The target is a (2Fe-2S) ferredoxin domain-containing protein from Proteocatella.

Target sequence: MIKVEICTGSRCMMEGASTIFDILEDLSEEITERHPEIKIEIENSKCRQYCKKDPGLVPVVEINGEVVFNASTQVVMEKVMDLVKLEIQ

Starting nanobody, numbered sequentially along the chain: EVQLVESGGGLVQAGGSLRLSCAASGSTFNFLAMRWYRQAPGKQRELVASIWSNGFTYYVDSVKGRFTISRDNAENTLYLQMNSLKPEDTAVYYCWDRVGSPRGPTYWGQGTQVTVSS

Structure prediction before any mutation:
């Protein structure tokens, strides 16, 4: 099972979290159509105020417990695809 | 509403190449994802390749290294460059588009026939 949690705090949304969410939802649908045995959950997470510590840490995405700071859609998609490849093996 | 029109299919010998085009027309903006599917005689329609609005691409294993999906944003046209074609690539190829958001509308083209002879 692959669980992706995306921070929905206002600063993270301003820094692109909504775009990450949208693309990942479409990616998830495509994967589960081909591999119904793979479960991908994409959820919003509460703001943990990382931007107050360092504005360079946002947007924040957590994938199966691994926190990705300054997340880009490309990096998140690559990490999700790596996990999918492991589950297909 | 979006209309998708595929072109570039035809008959080609094994080892040859074809380039498919999919022209999108109508009121379109902010595509989320575009894909190529194919359906061979007697088989279910299957994914071939995908491209997302950020440029990320995905290919099924059977076409990796031989096919390239790309998109011309200025012309609103999706392409599939198919190299090293094999008889098992024979199918009707369909263009697909999801617009706007993950719950946004999807559109299919009418398909273009690709036939690869041995």
């Amino acid at each position: 099972m692959i669980k992706v949690e995306i921070c929905t705090g206002s600063r993270c949304m301003m820094e692109g979290a909504s775009t990450i969410f949208d693309i990942l939802e479409d990616l998830s649908e495509e994967i589960t159509e081909r591999h119904p045995e793979i479960k991908i959950e994409i959820e919003n997470s509460k703001c943990r105020q990382y931007c107050k510590k360092d504005p360079g840490l946002v947007p924040v995405v957590e994938i199966n417990g691994e926190v990705v700071f300054n997340a880009s859609t490309q990096v998140v998609m690559e990490k999700v695809m790596d996990l999918v490849k492991l589950e297909i093996q | 509403e979006v209309q998708l029109v595929e072109s570039g299919g035809g008959l080609v010998q094994a080892g040859g190449s074809l380039r498919l085009s999919c022209a999108a027309s109508g009121s379109t903006f902010n595509f989320l994802a575009m894909r190529w599917y194919r359906q061979a005689p007697g088989k279910q329609r299957e994914l071939v390749a995908s491209i997302w609005s950020n440029g990320f691409t995905y290919y099924v294993d059977s076409v990796k290294g031989r096919f390239t999906i790309s998109r011309d944003n200025a012309e609103n046209t999706l392409y599939l460059q198919m190299n090293s074609l094999k008889p098992e690539d024979t199918a009707v190829y369909y263009c697909w588009d999801r617009v706007g958001s993950p719950r946004g509308p999807t559109y299919w083209g009418q398909g273009t026939q690709v036939t690869v002879s041995s």

All structures and binding changes here come from computational predictions for each variant, not from measurements.

The first variant is F29→S/P102→H. The binder's F29, in CDR1, has no lasting contact with the target, while P102 in CDR3 rests against target D22 and E25. Taken as a pair, the replacements appear to favor predicted binding, and both are carried forward. H102 keeps those neighbors, reaches target F21 and hydrogen bonds to D22. Since S29 stays out of the interface, the larger, polar histidine is the likelier contributor, though it is not tested alone.

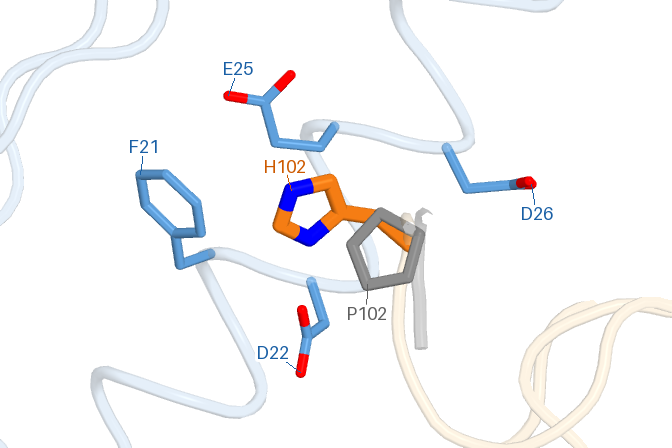
P102→H beside target F21, D22, E25 and D26, with the old side chain gray, the new one orange and the target residues blue. The close-ups each come from a single predicted structure, whose polar contacts are dashed; the text follows the consensus of the predictions, so the two can differ.

S53→Y/S101→P changes serines in CDR2 and CDR3 that only graze target I23 and D22, respectively. After these replacements, the binder is predicted to bind far more loosely than the running best. No reliable pose emerges, so contacts cannot explain the loss.

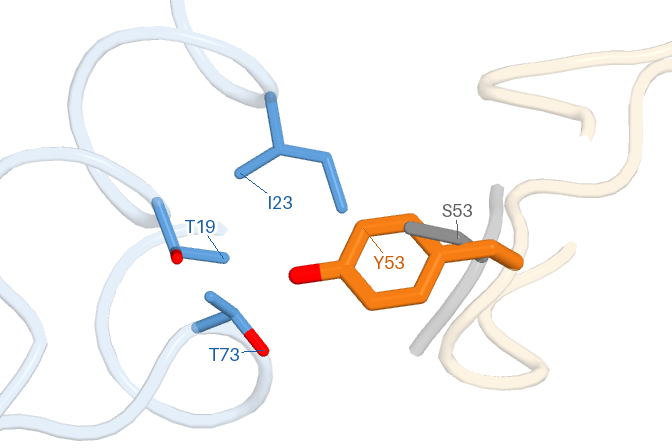
S53→Y near target T19, I23 and T73.

L32→R/S101→N replaces the CDR1 leucine lying against target D22, I23 and D26, along with the serine near D22. With this pair, the modelled association seems to deteriorate sharply. R32 forms a salt bridge with D26 and a hydrogen bond to the D22 backbone, while N101 makes no stable contact. The binder shifts, and its R35 loses its own bridge to D26, so the new arginine may be competing for an acid that already has partners.

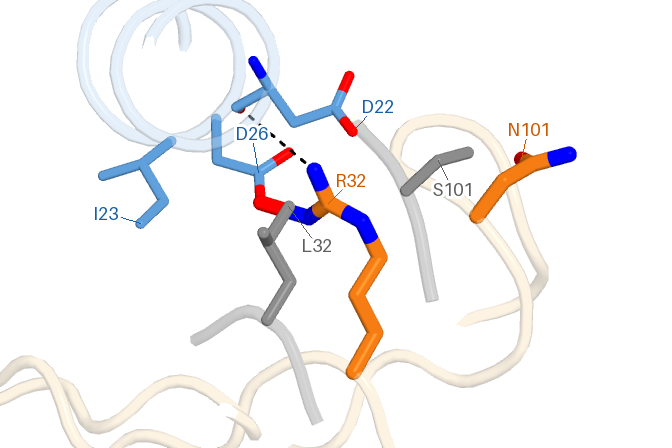
L32→R/S101→N with target D22, I23 and D26.

L32→P/S53→D alters the same leucine and the serine beside target I23. The predicted interaction suffers badly. Neither new residue holds a contact, the pose moves, and binder W52 comes away from target M77. Proline may distort CDR1 as well as giving up the leucine's packing, and aspartate may be unwelcome near so acidic a surface.

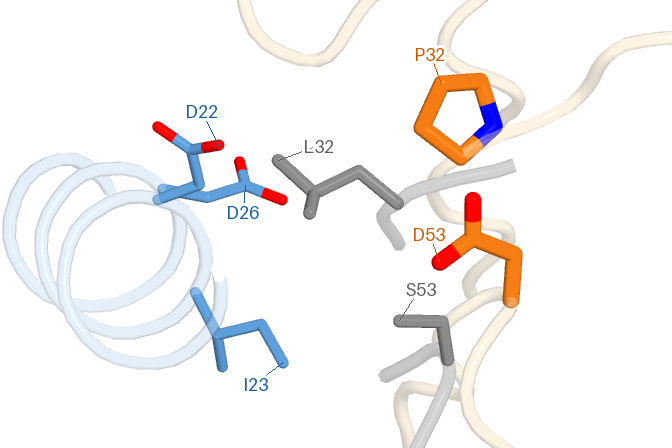
L32→P/S53→D with target D22, I23 and D26.

In Y58→V/R98→P, the outgoing CDR2 tyrosine hydrogen bonds to target R34 and touches M81, and the outgoing CDR3 arginine pairs with target D26 and E29. Together, the replacements appear to strongly disfavor binding in the prediction. The binder cannot be placed with confidence, plausibly because it loses an aromatic contact and a charged anchor at once.

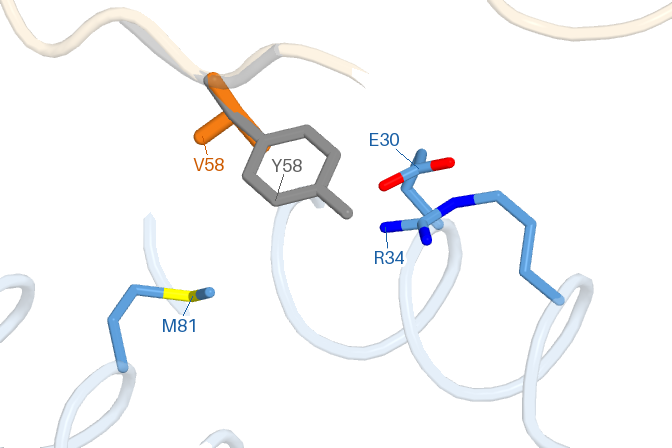
Y58→V near target E30, R34 and M81, with the variant overlaid on the earlier pose.

R35→N/Y58→V combines the same tyrosine replacement with one at CDR1's R35, which forms a salt bridge with target D26 and leans on E30. Afterward, the binder is expected to bind much more weakly. Again there is no dependable pose. Short, neutral asparagine cannot form a salt bridge, but its effect cannot be separated from the valine's.

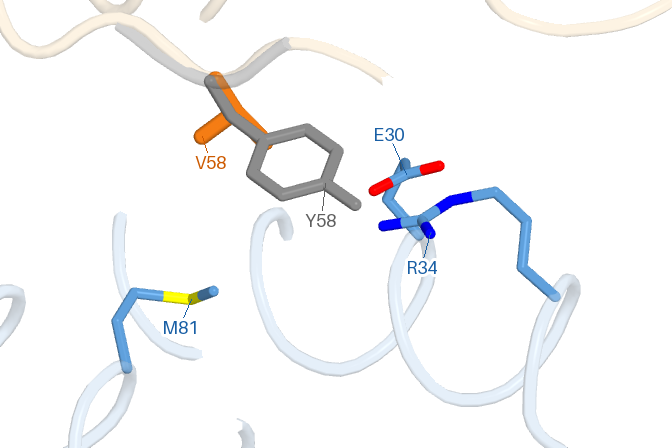
Y58→V from this variant superimposed on the earlier pose, beside target E30, R34 and M81.

L32→R/R98→Y exchanges the leucine over target D22, I23 and D26 and the arginine that bridges D26 and E29. With these changes, the computed association seems to worsen greatly. The placement is too uncertain to read contacts from. Net charge is unchanged, which suggests that it matters where the positive charge sits.

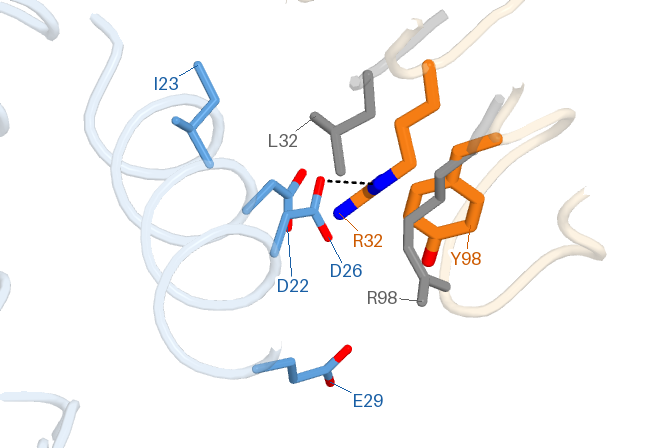
L32→R/R98→Y with target D22, I23, D26 and E29.

A33→T/R35→H falls within CDR1, where A33 brushes target D26 and R35 pairs with it. The modelled interaction suffers heavily, and no convincing complex forms. Histidine is shorter than arginine and mostly uncharged at neutral pH, so it probably cannot maintain the bridge. The branched threonine might also crowd the site.

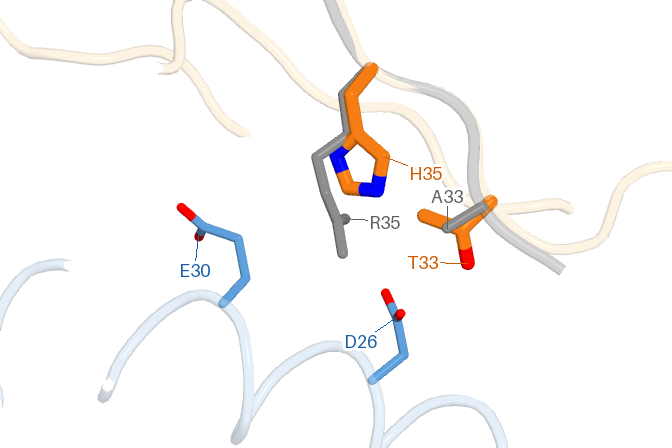
A33→T/R35→H laid onto the earlier pose, next to target D26 and E30.

A33→S/S50→P changes that same alanine at the edge of target D26, plus a CDR2 serine with no persistent contact. Taken together, they appear to favor predicted binding, and both join F29→S/P102→H in the running best. S33 hydrogen bonds to D26, while P50 stays off the target. Binder R35 gains a salt bridge to target E33, and N54 a hydrogen bond to target T73. Binder Y58 leaves target R34 and meets L27, and H102 loses its backbone hydrogen bond with D22. A small hydroxyl suits the D26 carboxylate, and proline may adjust how CDR2 sits, so either could be responsible.

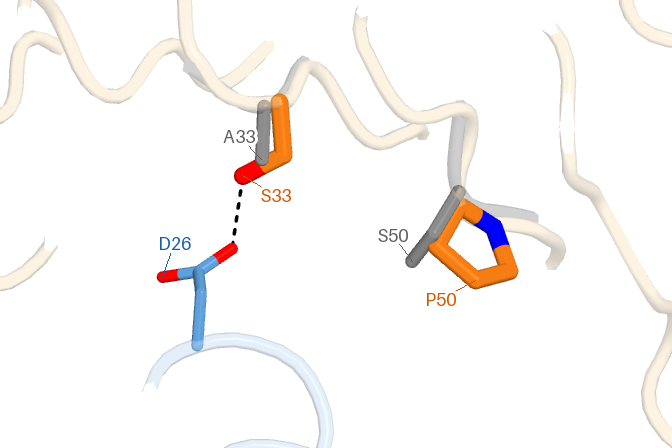
A33→S/S50→P with target D26.

F56→L/Y58→K replaces two CDR2 aromatics. In the running best, F56 covers target M77, E78 and M81, while Y58 lies against L27, E30 and M81 and hydrogen bonds to E30. After the swap, predicted binding is much looser. L56 retains only M77, and K58 touches E30 and M81 but loses L27 and the hydrogen bond. Broad rings probably cover this largely hydrophobic patch better.

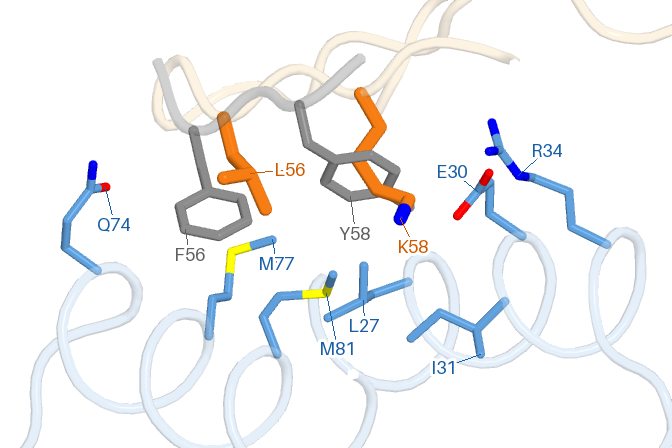
F56→L/Y58→K among target residues including L27, E30, M77 and M81.

L32→G/F56→S changes the leucine now touching target I23 and D26 and the phenylalanine on M77, E78 and M81. With this pair, the predicted association seems to deteriorate severely. G32 has no stable contact, and S56 hydrogen bonds to target T73 in a displaced pose. That polar contact apparently cannot repay the loss of so much nonpolar surface.

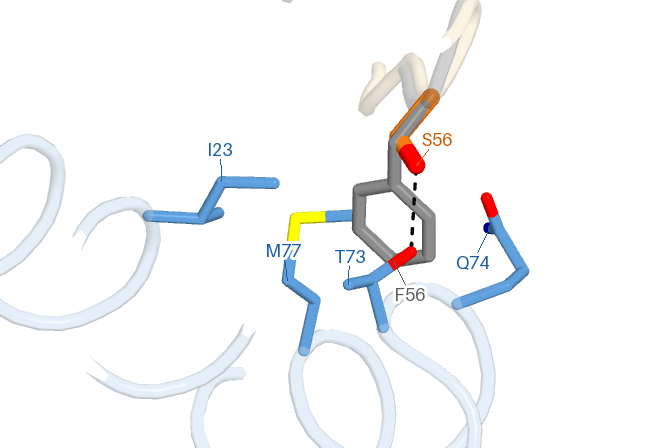
F56→S near target I23, T73, Q74 and M77, with the old binder overlaid on the new pose.

R35→G/R98→Y replaces both arginines that pair with target D26, the first also reaching E33 and the second E29. The computed interaction suffers greatly. The binder docks differently, with G35 out of contact and Y98 against target E30. This suggests that the salt bridges help set its orientation along the acidic helix.

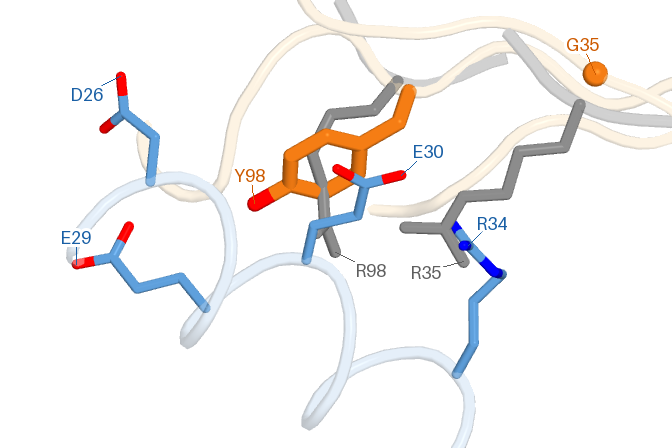
R35→G/R98→Y with target D26, E29, E30 and R34, the old binder superimposed on the new pose.

N54→S/H102→K involves the CDR2 asparagine that touches target I23 and hydrogen bonds to T73, and the histidine over target F21, D22 and E25. Jointly, the replacements appear to strongly disfavor modelled binding. S54 only skims target T19 and I23, and K102 forms a salt bridge with E25 but gives up F21 and D22. The binder slides, taking its L32 off I23, so the added charge seems not to make up for the poorer fit.

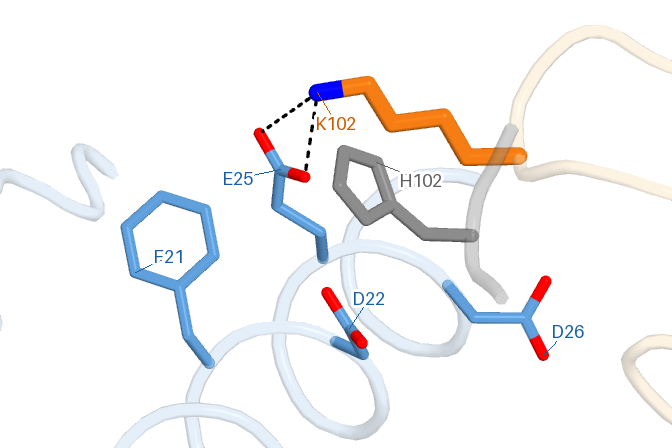
H102→K with target F21, D22, E25 and D26.

F56→L/Y58→F returns to the rings spanning target L27, E30, M77, E78 and M81. After these replacements, the binder is predicted to hold on far less tightly. L56 again touches only M77, and F58 only M81. Phenylalanine lacks the hydroxyl to bond with E30, but the leucine, shared with F56→L/Y58→K, could account for much of the drop.

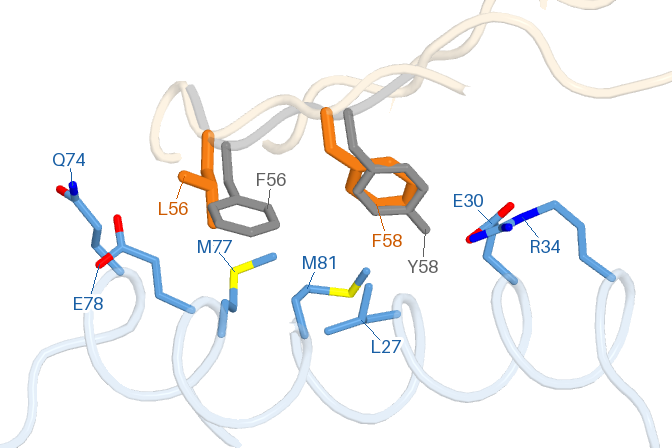
F56→L/Y58→F facing target L27, E30, M77, E78 and M81.

F56→Y/Y58→T changes the same two residues over the same patch. With this pair, the modelled association seems to deteriorate, plainly but less steeply. Y56 keeps target M77, E78 and M81, and T58 still hydrogen bonds to E30 but no longer reaches L27 or M81. Gains elsewhere, including a salt bridge from binder R35 to target E29, do not compensate. Keeping a ring at 56 may be what limits the damage.

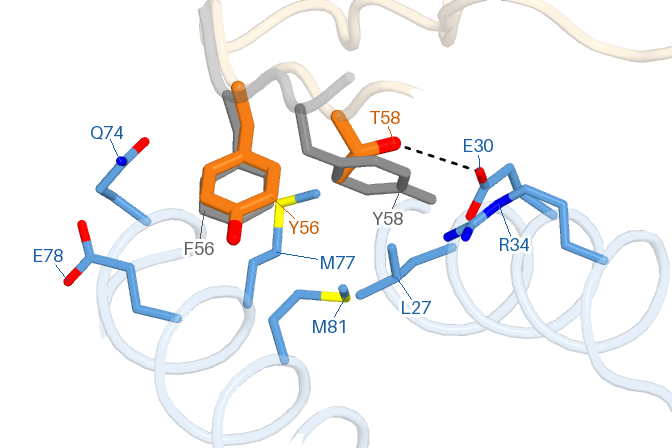
F56→Y/Y58→T facing target L27, E30, M77, E78 and M81.

S33→Y/R98→K replaces the serine hydrogen bonded to target D26 and the arginine bridging D26 and E29. The predicted interaction suffers severely, leaving no trustworthy pose to inspect. Tyrosine may be too bulky here, and lysine, despite its charge, may not span two carboxylates as arginine does.

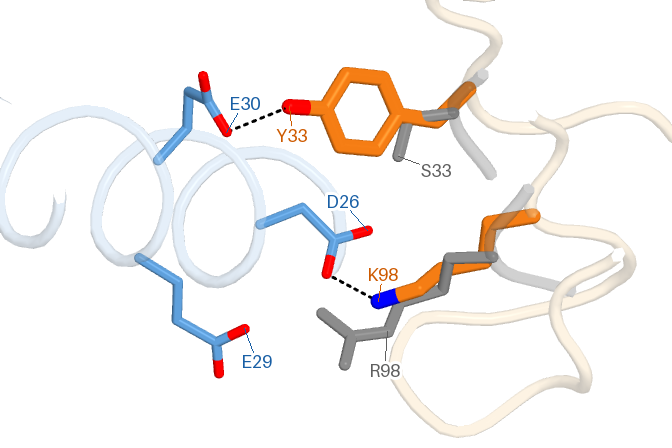
S33→Y/R98→K with target D26, E29 and E30.

S53→H/N54→Q alters adjacent CDR2 residues, the serine glancing off target I23 and the asparagine contacting I23 and T73. As a pair, they appear to strongly disfavor computed binding. H53 finds no regular partner, Q54 rests on target T19 instead, and the shifted binder loses its L32 contact with I23 and its R35 bridge to E33. Larger side chains may not fit this turn without moving the binder.

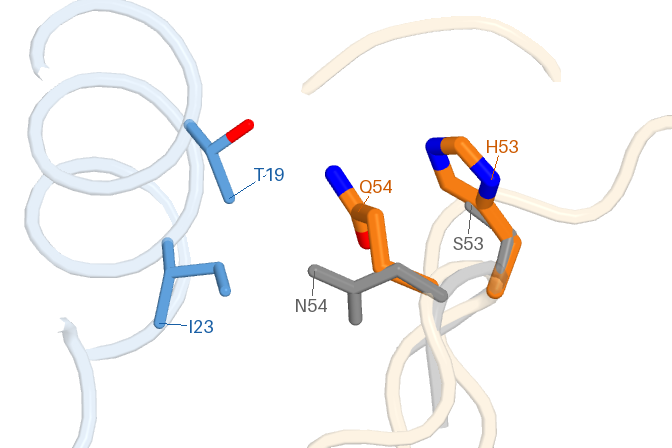
S53→H/N54→Q near target T19 and I23, with the old binder laid onto the new pose.

The best design overall is F29→S/A33→S/S50→P/P102→H, which has a confidently modelled interface and is predicted to bind far better than the starting nanobody.

Final sequence: EVQLVESGGGLVQAGGSLRLSCAASGSTSNFLSMRWYRQAPGKQRELVAPIWSNGFTYYVDSVKGRFTISRDNAENTLYLQMNSLKPEDTAVYYCWDRVGSHRGPTYWGQGTQVTVSS

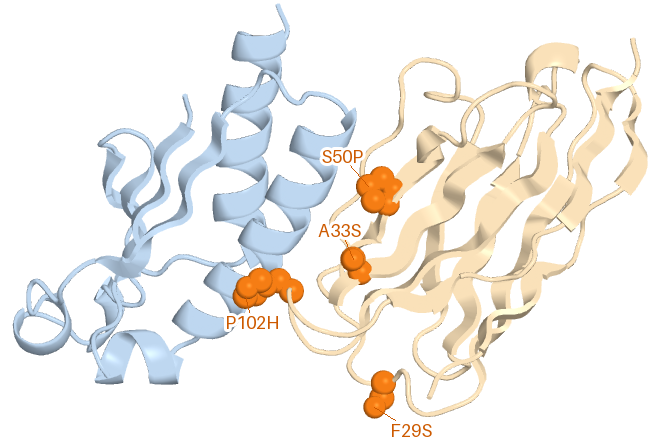
The final complex, with the target pale blue, the binder pale orange and side chains that differ from the start as orange spheres.

Against this target, the predictions favor a binder that surrounds target D26 with positive charges and hydrogen bond donors. Binder R35 and R98 both pair with it and extend to E33 and E29, respectively, while S33 and W52 hydrogen bond to it. Further along that helix, histidine at binder position 102 combines packing and hydrogen bonding around target F21, D22 and E25.

They also favor broad nonpolar cover for target I23, L27, M77 and M81. This comes from the binder's leucine at 32 and aromatics at 52, 56 and 58, with Y58 also bonding to target E30. A small serine at 53 and an asparagine at 54 that reaches target T73 suit the CDR2 turn.

The predictions argue against replacing either arginine, shrinking the aromatics at 56 and 58, exchanging L32, or putting bulky residues at 33 or 53. New salt bridges do not appear to pay when existing packing is lost with them. Because every variant carries two replacements, these preferences for individual positions remain inferences.